# Reading the interface between a minibinder and an SCP domain protein

The target is an SCP domain-containing protein from Asticcacaulis, and the sequence here may be one domain of it. Its binding site is mostly helical, with an exposed strand and several loops alongside.

Target sequence: MSVYKVLSALIIASGLMSGAAHAAAPSDMVEILTRRQFMLTADKRCHLLDAPAVTALNAGLVQSRNQLVRAGISATNMRAVLNRARDAGERVDCASSALQSEAETVRGAYRAFVAQPRLELPSDRTHWQATRSHASDRMWRLVQHQDSRDARLAFGLYGTLTGFNLTVMAQFTAEETPYGARLLLRDPRLNPTGVITRGGYTLSRDLPKGFSETYSRSFMASGRNDLQIALGADRRVNFAGFDPSGKRVGTIEPKPTVRFDFPREIMTAMAGLDPREDVIIAFDFQDGPRYARFEIGDFITGAGFIALPSPYGQ

Starting minibinder, 63 residues: MSSFFSKNLKKFLYFQPIRPYKAIRKNKKGDREFKKILIKIYKKFGKDLKALGIDVKEFIKEL

Structure prediction before any mutation:
């Protein structure tokens, strides 16, 4: 067997295990949304799926809804699709052999999905990367990484003994570091229109055009912690510079790192916003704040994924 | 190989992340095209719904 045949087989298997997003036409995306909503609604009445599979299916439903929003579906058309799917799920006969067969298909698909150690979620600017490949779930992560000449940043969910912390970690180029941090979200009660801005990450002294701190929700970090850690830019590694198999990759040296933790209630607030908008981190420096932008994207879907059972102990 | 692809294709329907290939147009032409997409999908999915015991004509009529 040639080396190329072996490498090709390994690449195919690795691609399936990576959980990469499937590019889909709008018609396929609507069908997927419809099927996910239908099965969730039918399950509520007919008890077709166990709790972890329901959690995963709901995360998948939210993901498909968010991607249709990014594709430009109107709110009216979104409601029409979801209402039609819910109506079908409410009317279906629980004893139907067709429903029971489809439920078995969903259960089989769940078993394949929960076996994945990683998930990458689509974005316009930066990707959420989720990993649960480490034996200890305290090393599981859902993270967006950003690098600039001014800072290396990581934001997301970091495993703990009791669950996950919502955390930002920063390595600043300059000697001065922030004394505090705030997390800013649009308050939809005060500003019902989402702020969608162009451009990538920048550690700016200005808020994005159209974002008003006056009409935002602000959440203070619990405090500042100083660490000495490796903060990798490679989307396939954790903070310790290891790939999902535990192998050390690259030359990632520990550096002084500032860590801020945020209240968990923010997760619910993020779920209610447009996936194309940002979470804004305000780093409070002596001479004024500097802002970092992290795409909301499919955060809730990623959070659901890292809450699933271990891929190695199934 | 076909068993492997069939199984993996099914997992893309319910759990795997998706992303848009192209945008939905946000004008009157796009609205008409989207309604055609909805009708086409409900006709396609309506066969499955009829197998599940749902009246396809009533389902589409509510569009």
């Amino acid at each position: 067997m040639s080396v190329y045949k072996v490498l090709s087989a390994l690449i195919i298997a690795s691609g399936l295990m990576s959980g990469a997003a499937h590019a889909a036409a709008p018609s396929d995306m609507v069908e997927i949304l419809t099927r996910r909503q239908f099965m969730l609604t039918a399950d509520k009445r007919c008890h077709l799926l166990d709790a972890p599979a329901v959690t995963a299916l709901n995360a998948g439903l939210v993901q498909s809804r968010n991607q249709l929003v990014r594709a430009g579906i109107s709110a009216t058309n979104m409601r029409a699709v979801l209402n039609r799917a819910r109506d079908a799920g409410e009317r279906v006969d629980c004893a139907s052999s067709a429903l029971q067969s489809e439920a078995e298909t969903v259960r089989g698909a769940y078993r394949a999905f929960v076996a994945q150690p990683r998930l990458e979620l689509p974005s316009d600017r930066t990707h959420w990367q989720a990993t649960r490949s480490h034996a200890s779930d305290r090393m599981w992560r859902l993270v967006q990484h950003q690098d600039s000449r001014d800072a290396r940043l990581a934001f997301g969910l970091y495993g703990t003994l009791t669950g996950f912390n919502l955390t930002v970690m920063a390595q600043f180029t300059a000697e001065e570091t922030p004394y505090g941090a705030r997390l800013l979200l649009r308050d939809p009660r005060l500003n019902p229109t989402g702020v969608i801005t162009r451009g990538g990450y920048t550690l700016s002294r200005d808020l994005p055009k159209g974002f008003s701190e006056t009409y935002s929700r602000s959440f203070m970090a619990s405090g500042r912690n100083d660490l000495q850690i490796a903060l990798g830019a490679d989307r396939r590694v954790n903070f310790a510079g290891f790939d999902p198999s535990g192998k050390r990759v690259g030359t990632i040296e520990p550096k002084p790192t500032v860590r801020f933790d945020f209240p968990r209630e923010i997760m619910t607030a993020m779920a209610g916003l447009d996936p194309r908008e940002d979470v804004i981190i305000a780093f409070d420096f002596q001479d004024g704040p500097r802002y970092a932008r992290f795409e909301i994207g499919d955060f809730i879907t990623g959070a659901g994924f890292i809450a699933l059972p271990s891929p190695y102990g199934q | 190989m076909s068993s492997f692809f069939s199984k993996n294709l099914k997992k893309f329907l319910y759990f795997q992340p998706i992303r848009p290939y192209k945008a939905i147009r946000k004008n009157k032409k796009g609205d008409r095209e989207f309604k055609k997409i909805l009708i086409k999908i409900y006709k396609k999915f309506g066969k499955d719904l009829k197998a599940l015991g749902i009246d396809v004509k009533e389902f589409i009529k509510e569009l």

All structures and outcomes here are computed predictions, and none has been measured. Each design adds mutations to the baseline, the best design so far. Mutated residues always belong to the binder, and their contact partners to the target.

## The helices and the paired strand

Is L38I+L52N likely to harm binding? L38, in the binder's second helix, only grazes target V30 and V81, while loop residue L52 rests against F38, V92, A98 and L99.

No, the predicted benefit is large, and both mutations enter the baseline. I38 packs against target N77 and V81, and N52 keeps V92 while hydrogen bonding to S96. Closer helix packing, a polar partner for the serine, or both may account for the gain.

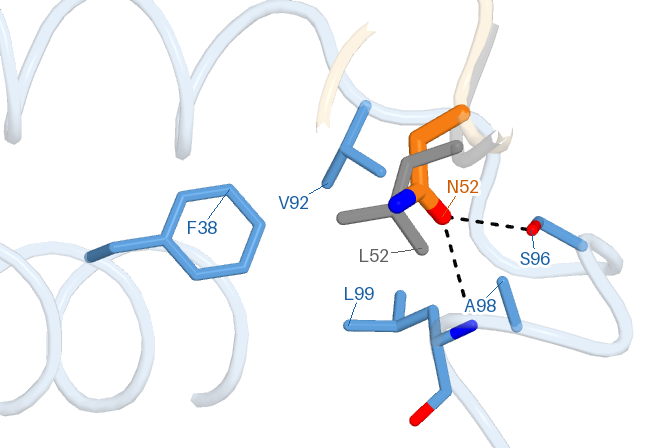
L52N among target F38, V92, S96 and L99, with the old side chain gray, the new one orange and target residues blue. The close-ups each come from a single predicted structure, whose polar contacts are dashed; some don't hold up in repeat predictions, and the text doesn't count them.

Would you rate F5M+L9F+I37A positive, negative or null for affinity? In the first helix, F5 touches target D28, and L9 touches D28, E31 and I32. In the second, I37 meets P26, S27 and V30.

Strongly negative, by prediction. M5 has no lasting contact, F9 loses target E31, and A37 merely brushes S27. Thinner packing along both helices is the probable cost.

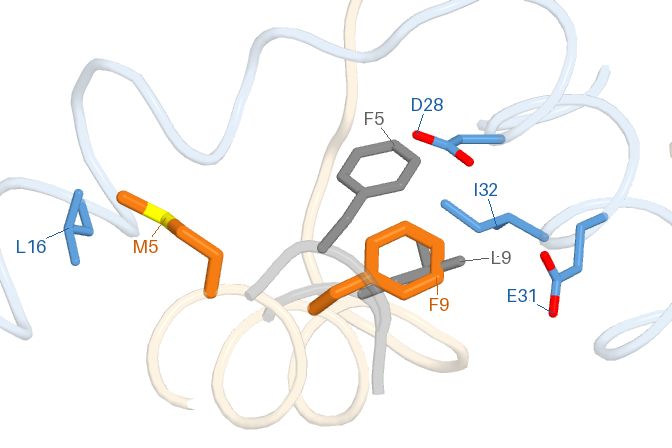
L9F and F5M near target D28, E31 and I32.

What does R19N+P20L+F59V do to binding? In the binder's strand, R19 pairs its backbone with target H22 and A24 and touches A23 and P122, while P20 meets M29, Q67 and A71. F59, in the third helix, contacts R84 and A88.

It is predicted to impair binding. N19 keeps the pairing but loses target A23, L20 trades M29 for P26, and V59 lets go of R84. Any of these losses could contribute.

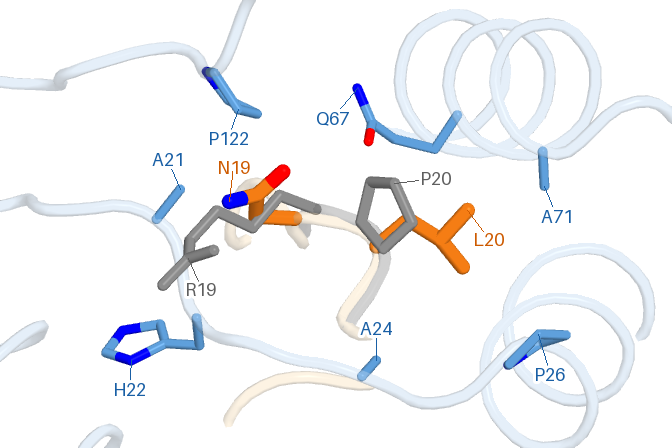
R19N and P20L beside target H22, A24, P26 and Q67.

Does F12Y+F15V+R19Y help or hurt? In the first helix, F12 touches target H22 and bonds through its backbone to R36, while F15 sits among A56, L57, V106, A109, Y110 and F113. R19 pairs with the target strand.

It hurts predicted binding. The binder shifts, Y12 moves onto target I32, V15 retains only F113 of its former partners, and Y19 finds no stable contact. Valine is probably too small for that hydrophobic pocket, though its effect is not isolated.

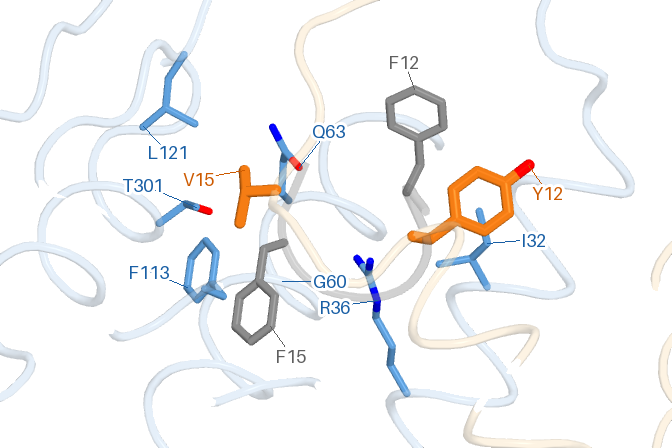
F15V and F12Y near target I32, R36, Q63 and F113, with the old binder laid onto the new pose.

Is R19Y+K35E+I37V likely to be harmful? R19 pairs with target H22 and A24. In the second helix, K35 scarcely reaches N77, and I37 covers P26, S27 and V30.

Yes, it is predicted to be very harmful. Y19 loses the backbone bond to target H22, V37 loses P26, and E35 remains peripheral. Weaker strand pairing and reduced packing may both matter.

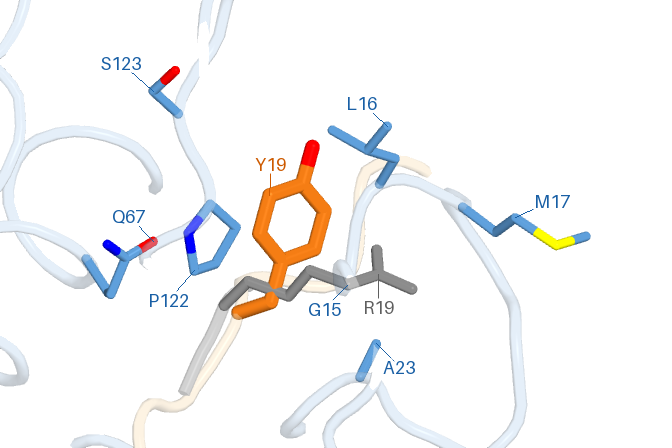
R19Y near target A23, Q67 and P122.

## The strand and its flanking loops

Is I24F+Y42F+N52Q positive, negative or null for affinity? Loop residue I24 touches target P26 and pairs its backbone with A71. Y42, in the second helix, touches R84 and hydrogen bonds to the backbone of A80 and V81. N52 engages V92 and S96.

Negative, the prediction suggests. F24 adds packing on target L68 and I73, but F42 lacks the hydroxyl that made those bonds, and Q52 disengages. The lost polar contacts plausibly outweigh the added packing.

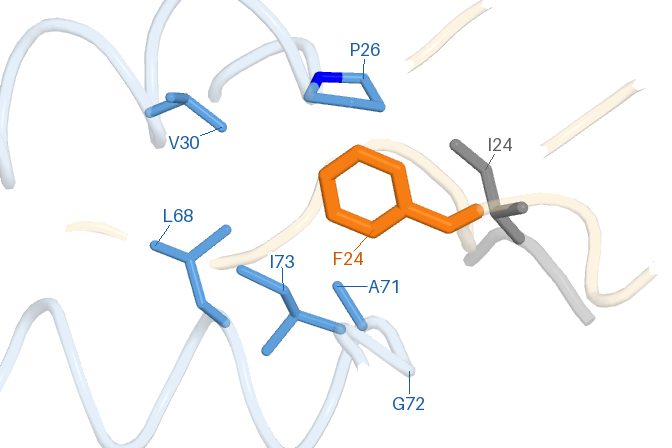
I24F among target P26, L68, A71 and I73.

How does I18L+I24L+I41L affect binding? Strand residue I18 nestles among target M29, I32, S64 and Q67. I24 holds P26 and A71, and I41, in the second helix, lies against S27, V30 and E31.

Modelled binding weakens. The pose moves, L24 loses its backbone bond to target A71, L41 loses S27, and binder R19 unpairs from target A24, although L18 keeps most of its neighbors. Leucine matches isoleucine in size, so the position of the branch probably matters somewhere in this set.

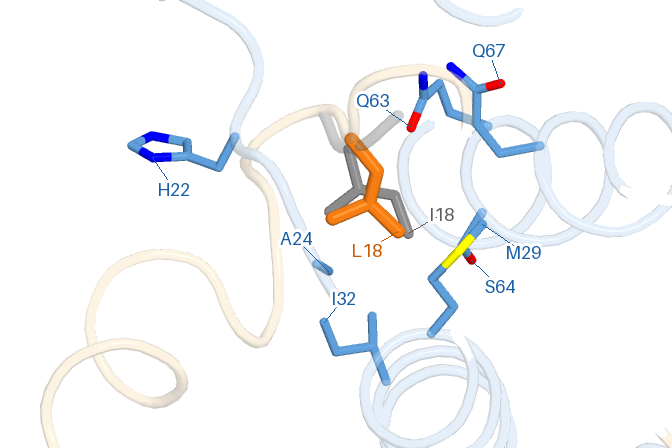
I18L among target M29, I32, Q63, S64 and Q67.

Does R19F+K26T+D31T help or hurt? R19 pairs with the target strand, and loop residue K26 touches target G72 near the like charge of R276. D31, in the second helix, hydrogen bonds to S74 and, through its backbone, N77.

It hurts greatly in the prediction. F19 preserves the pairing and T26 removes the repulsion, but T31 loses both hydrogen bonds. That loss is a plausible cause, though removing the arginine could also count.

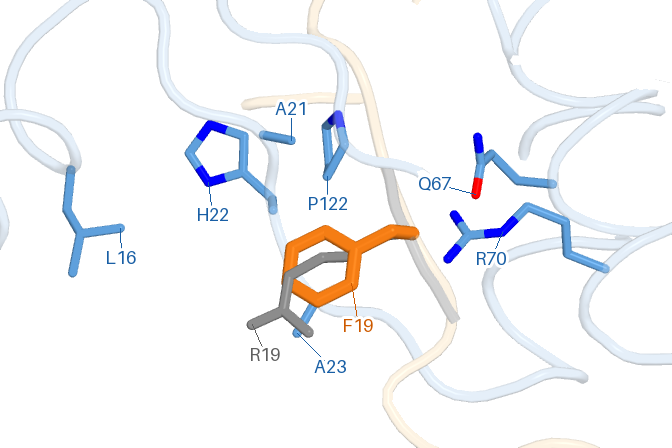
R19F beside target A21, H22, A23 and P122.

Is F15I+P17A+P20F likely to damage binding? F15 fills the pocket around target L57 and Y110. Loop residue P17 pairs with H22 and touches A21, Q63, L119 and L121, while P20 meets M29, Q67 and A71.

Yes, the expected damage is severe. The binder cannot be placed reliably, so its new contacts are unknown. Losing an aromatic anchor and two backbone-stiffening prolines could disorganize this segment.

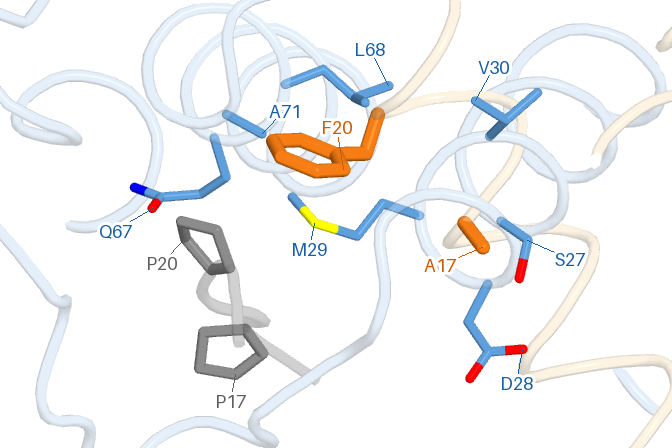
P20F and P17A near target M29, Q67 and A71, with the variant laid onto the earlier design's pose.

## The second helix and its surroundings

How would you rate K22R+F34M+D48S for affinity? Loop residue K22 touches target P26. In the second helix, F34 spans P26, V30, L68, A71, G72 and I73, and D48 forms a salt bridge with R35.

Strongly negative, as computed. R22 makes only glancing contact, M34 covers a smaller patch at target V30, I73 and N77, and S48 loses the bridge. Both the broad ring and the charge pair may be valuable.

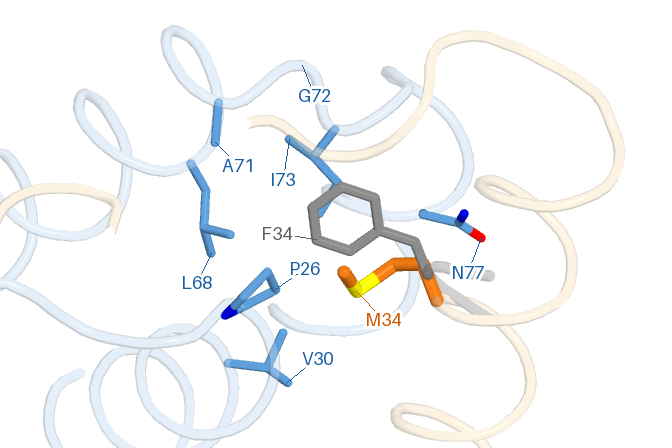
F34M near target V30, L68, I73 and N77.

What happens to binding with F5Y+F34S+I41S? F5 touches target D28, F34 covers the patch around L68 and I73, and I41 meets S27, V30 and E31.

It is predicted to weaken. Y5 has no steady partner, while S34 hydrogen bonds to the target backbone at S74, and S41 at S27 and E31. These bonds apparently do not repay the lost nonpolar packing.

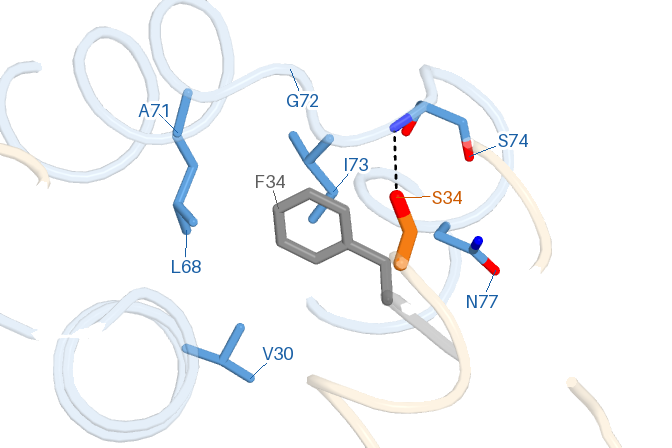
F34S near target I73, S74 and N77.

Does I18N+K22M+I54M help or hurt? I18 is tucked against target M29, I32, S64 and Q67. In the loops, K22 touches P26, and I54 touches A88 and R91.

It hurts predicted binding badly. No dependable bound arrangement emerges, so contacts cannot explain the result. One possibility is that polar asparagine is costly to bury beside target M29 and I32.

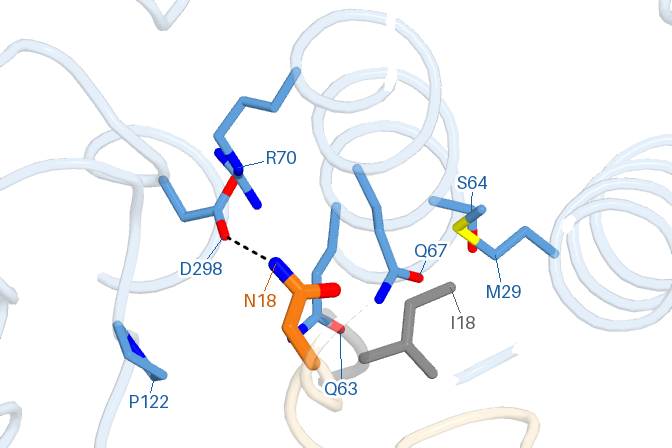
I18N with target M29, Q63, S64 and Q67.

Is F12I+A23K+F59L likely to be harmful to binding? F12 contacts target H22 and R36, loop residue A23 touches A71, and F59 leans on R84 and A88.

No, it is predicted to be beneficial, and all three mutations join the baseline. I12 keeps the same partners, and L59 retains its backbone bond to target R84 while packing against D87. K23 adds contact with R70 and a salt bridge to D124. That charge pair is an appealing explanation, but it is not tested alone.

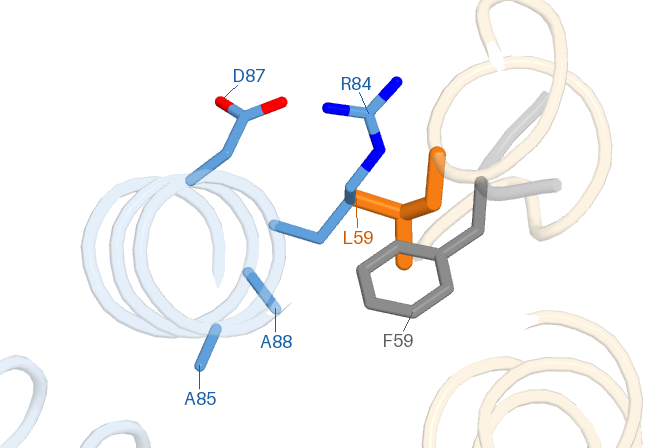
F59L beside target R84, D87 and A88.

Should I24F+I41Q+K44L be rated positive, negative or null? I24 contacts target P26 and A71, I41 covers S27, V30 and E31, and K44, one helical turn along, forms a salt bridge with E31.

Negative for predicted affinity. F24 gains no partners, Q41 keeps only target V30, and L44 loses the bridge. A looser hold around target E31 is the likely reason.

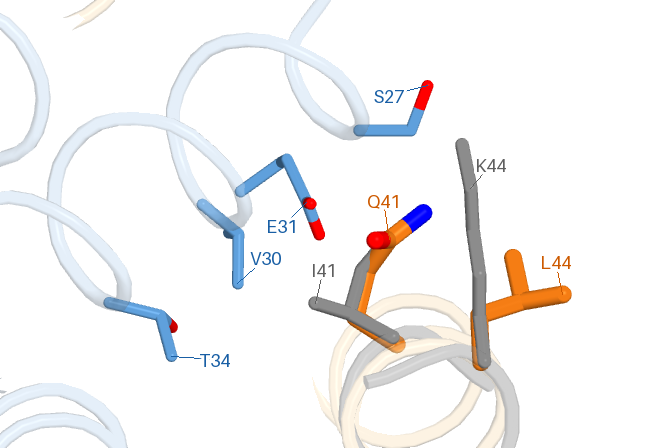
I41Q and K44L facing target S27, V30, E31 and T34.

What does I41Q+Y42E+K44E do to binding? I41 and K44 both contact target E31, while Y42 lies against T34, V81 and R84 and hydrogen bonds to the backbone of V81 and A85.

It impairs modelled binding. Q41 finds hydrogen bonds to the target backbone, but E42 keeps only R84, and E44 disengages. Losing the tyrosine's contacts and placing an acid near target E31 probably both carry a cost.

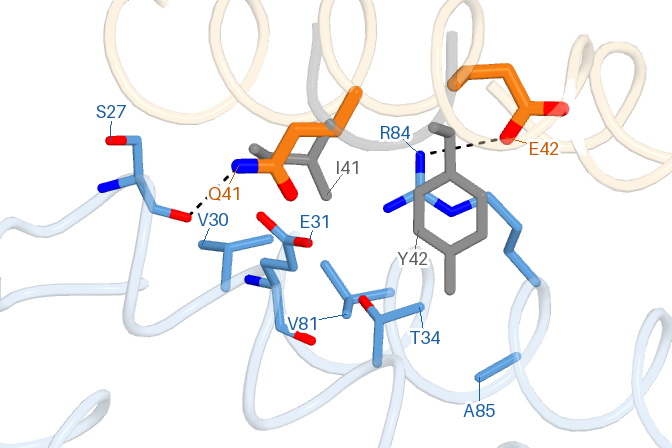
I41Q and Y42E near target S27, E31, V81 and R84.

## Both long helices and the segment between them

Does K11L+I41V+F45M help or hurt? K11, in the first helix, has no persistent target contact. In the second, I41 meets target S27, V30 and E31, and F45 meets T34, R35 and F38.

It helps predicted binding, and the baseline takes all three mutations. L11 reaches target L16 and F113, V41 keeps the same partners, and M45 exchanges F38 for E31. Binder K10 also gains a salt bridge to target E102, though it nears the like charge of R35. The new hydrophobic contact may contribute, but the credit cannot be divided.

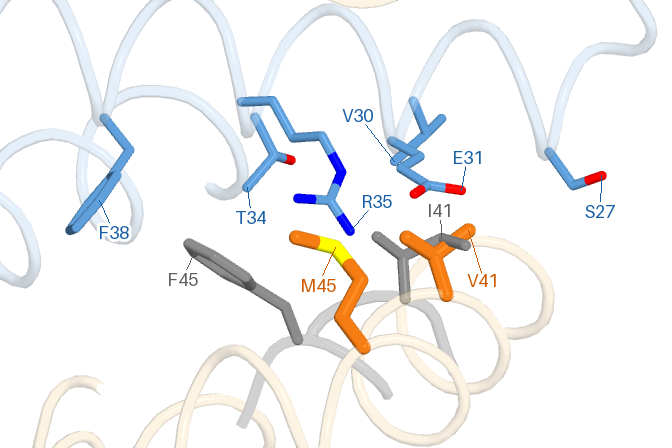
I41V and F45M against target V30, E31, T34 and R35.

Is Q16P+P20K+D31E likely to harm binding? Loop residue Q16 hydrogen bonds with target A20, R36 and Q116. P20 rests on M29, Q67 and A71, and D31 bonds to S74 and N77.

Yes, the predicted harm is large. P16 trades its hydrogen bonds for packing around target Q63 and F113, and K20 loses steady contact. Binder E31 preserves its bonds, so the changes at positions 16 and 20 are the likelier causes.

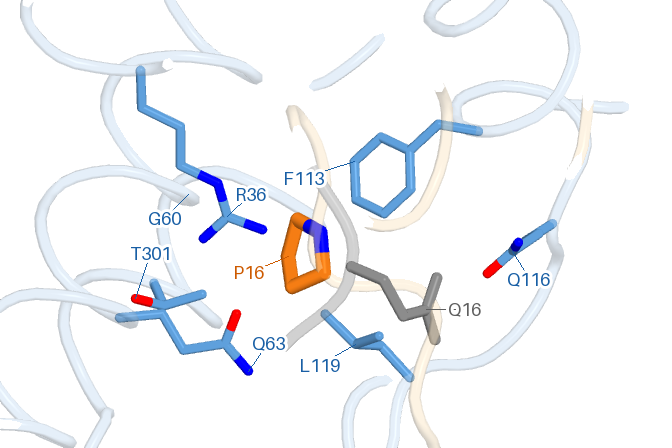
Q16P among target R36, Q63, F113 and Q116.

## The whole interface

The best design carries K11L+F12I+A23K+L38I+I41V+F45M+L52N+F59L. It is predicted to bind far better than the start, with a confidently modelled interface.

Final sequence: MSSFFSKNLKLILYFQPIRPYKKIRKNKKGDREFKKIIIKVYKKMGKDLKANGIDVKELIKEL

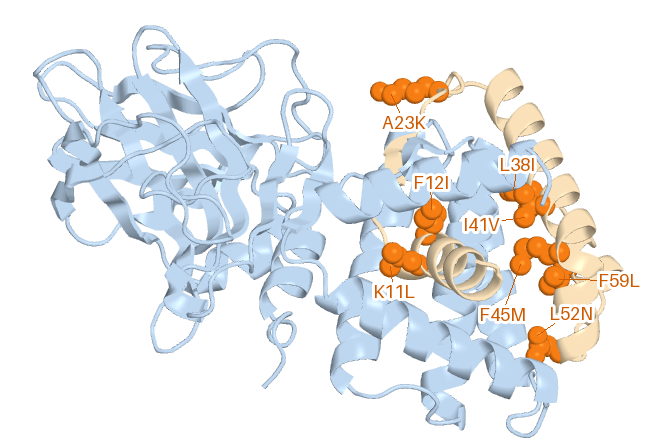
The final complex, with the target pale blue, the binder pale orange and side chains that differ from the start as orange spheres.

Because mutations come in groups, preferences at single positions are inferences. The predictions favor an intact binder core from Y14 to P20. Y14 hydrogen bonds to target E102, aromatic F15 fills the pocket around target L57 and Y110, and Q16 supplies polar bonds. Prolines at binder positions 17 and 20 flank nonpolar I18 and R19, whose backbone pairs with the target strand. Every design replacing R19 fares worse, even when that pairing survives.

Along the binder's second helix, the predictions favor a broad aromatic ring at 34, isoleucine at 37 and 38, isoleucine or valine at 41, and tyrosine at 42. Leucine at binder position 11 suits the nonpolar patch at target L16 and F113. Around this packing, polar groups need matching partners: binder K23 with target D124, binder D31 with target S74, binder K44 with target E31, and binder D48 with target R35. Asparagine suits binder position 52, where it ends up bonding to the backbone of target L99.

The predictions argue against shrinking the aromatic anchors at binder positions 15 and 34, making 18 or 41 polar, disturbing the paired strand, or giving up established hydrogen bonds and salt bridges for extra bulk.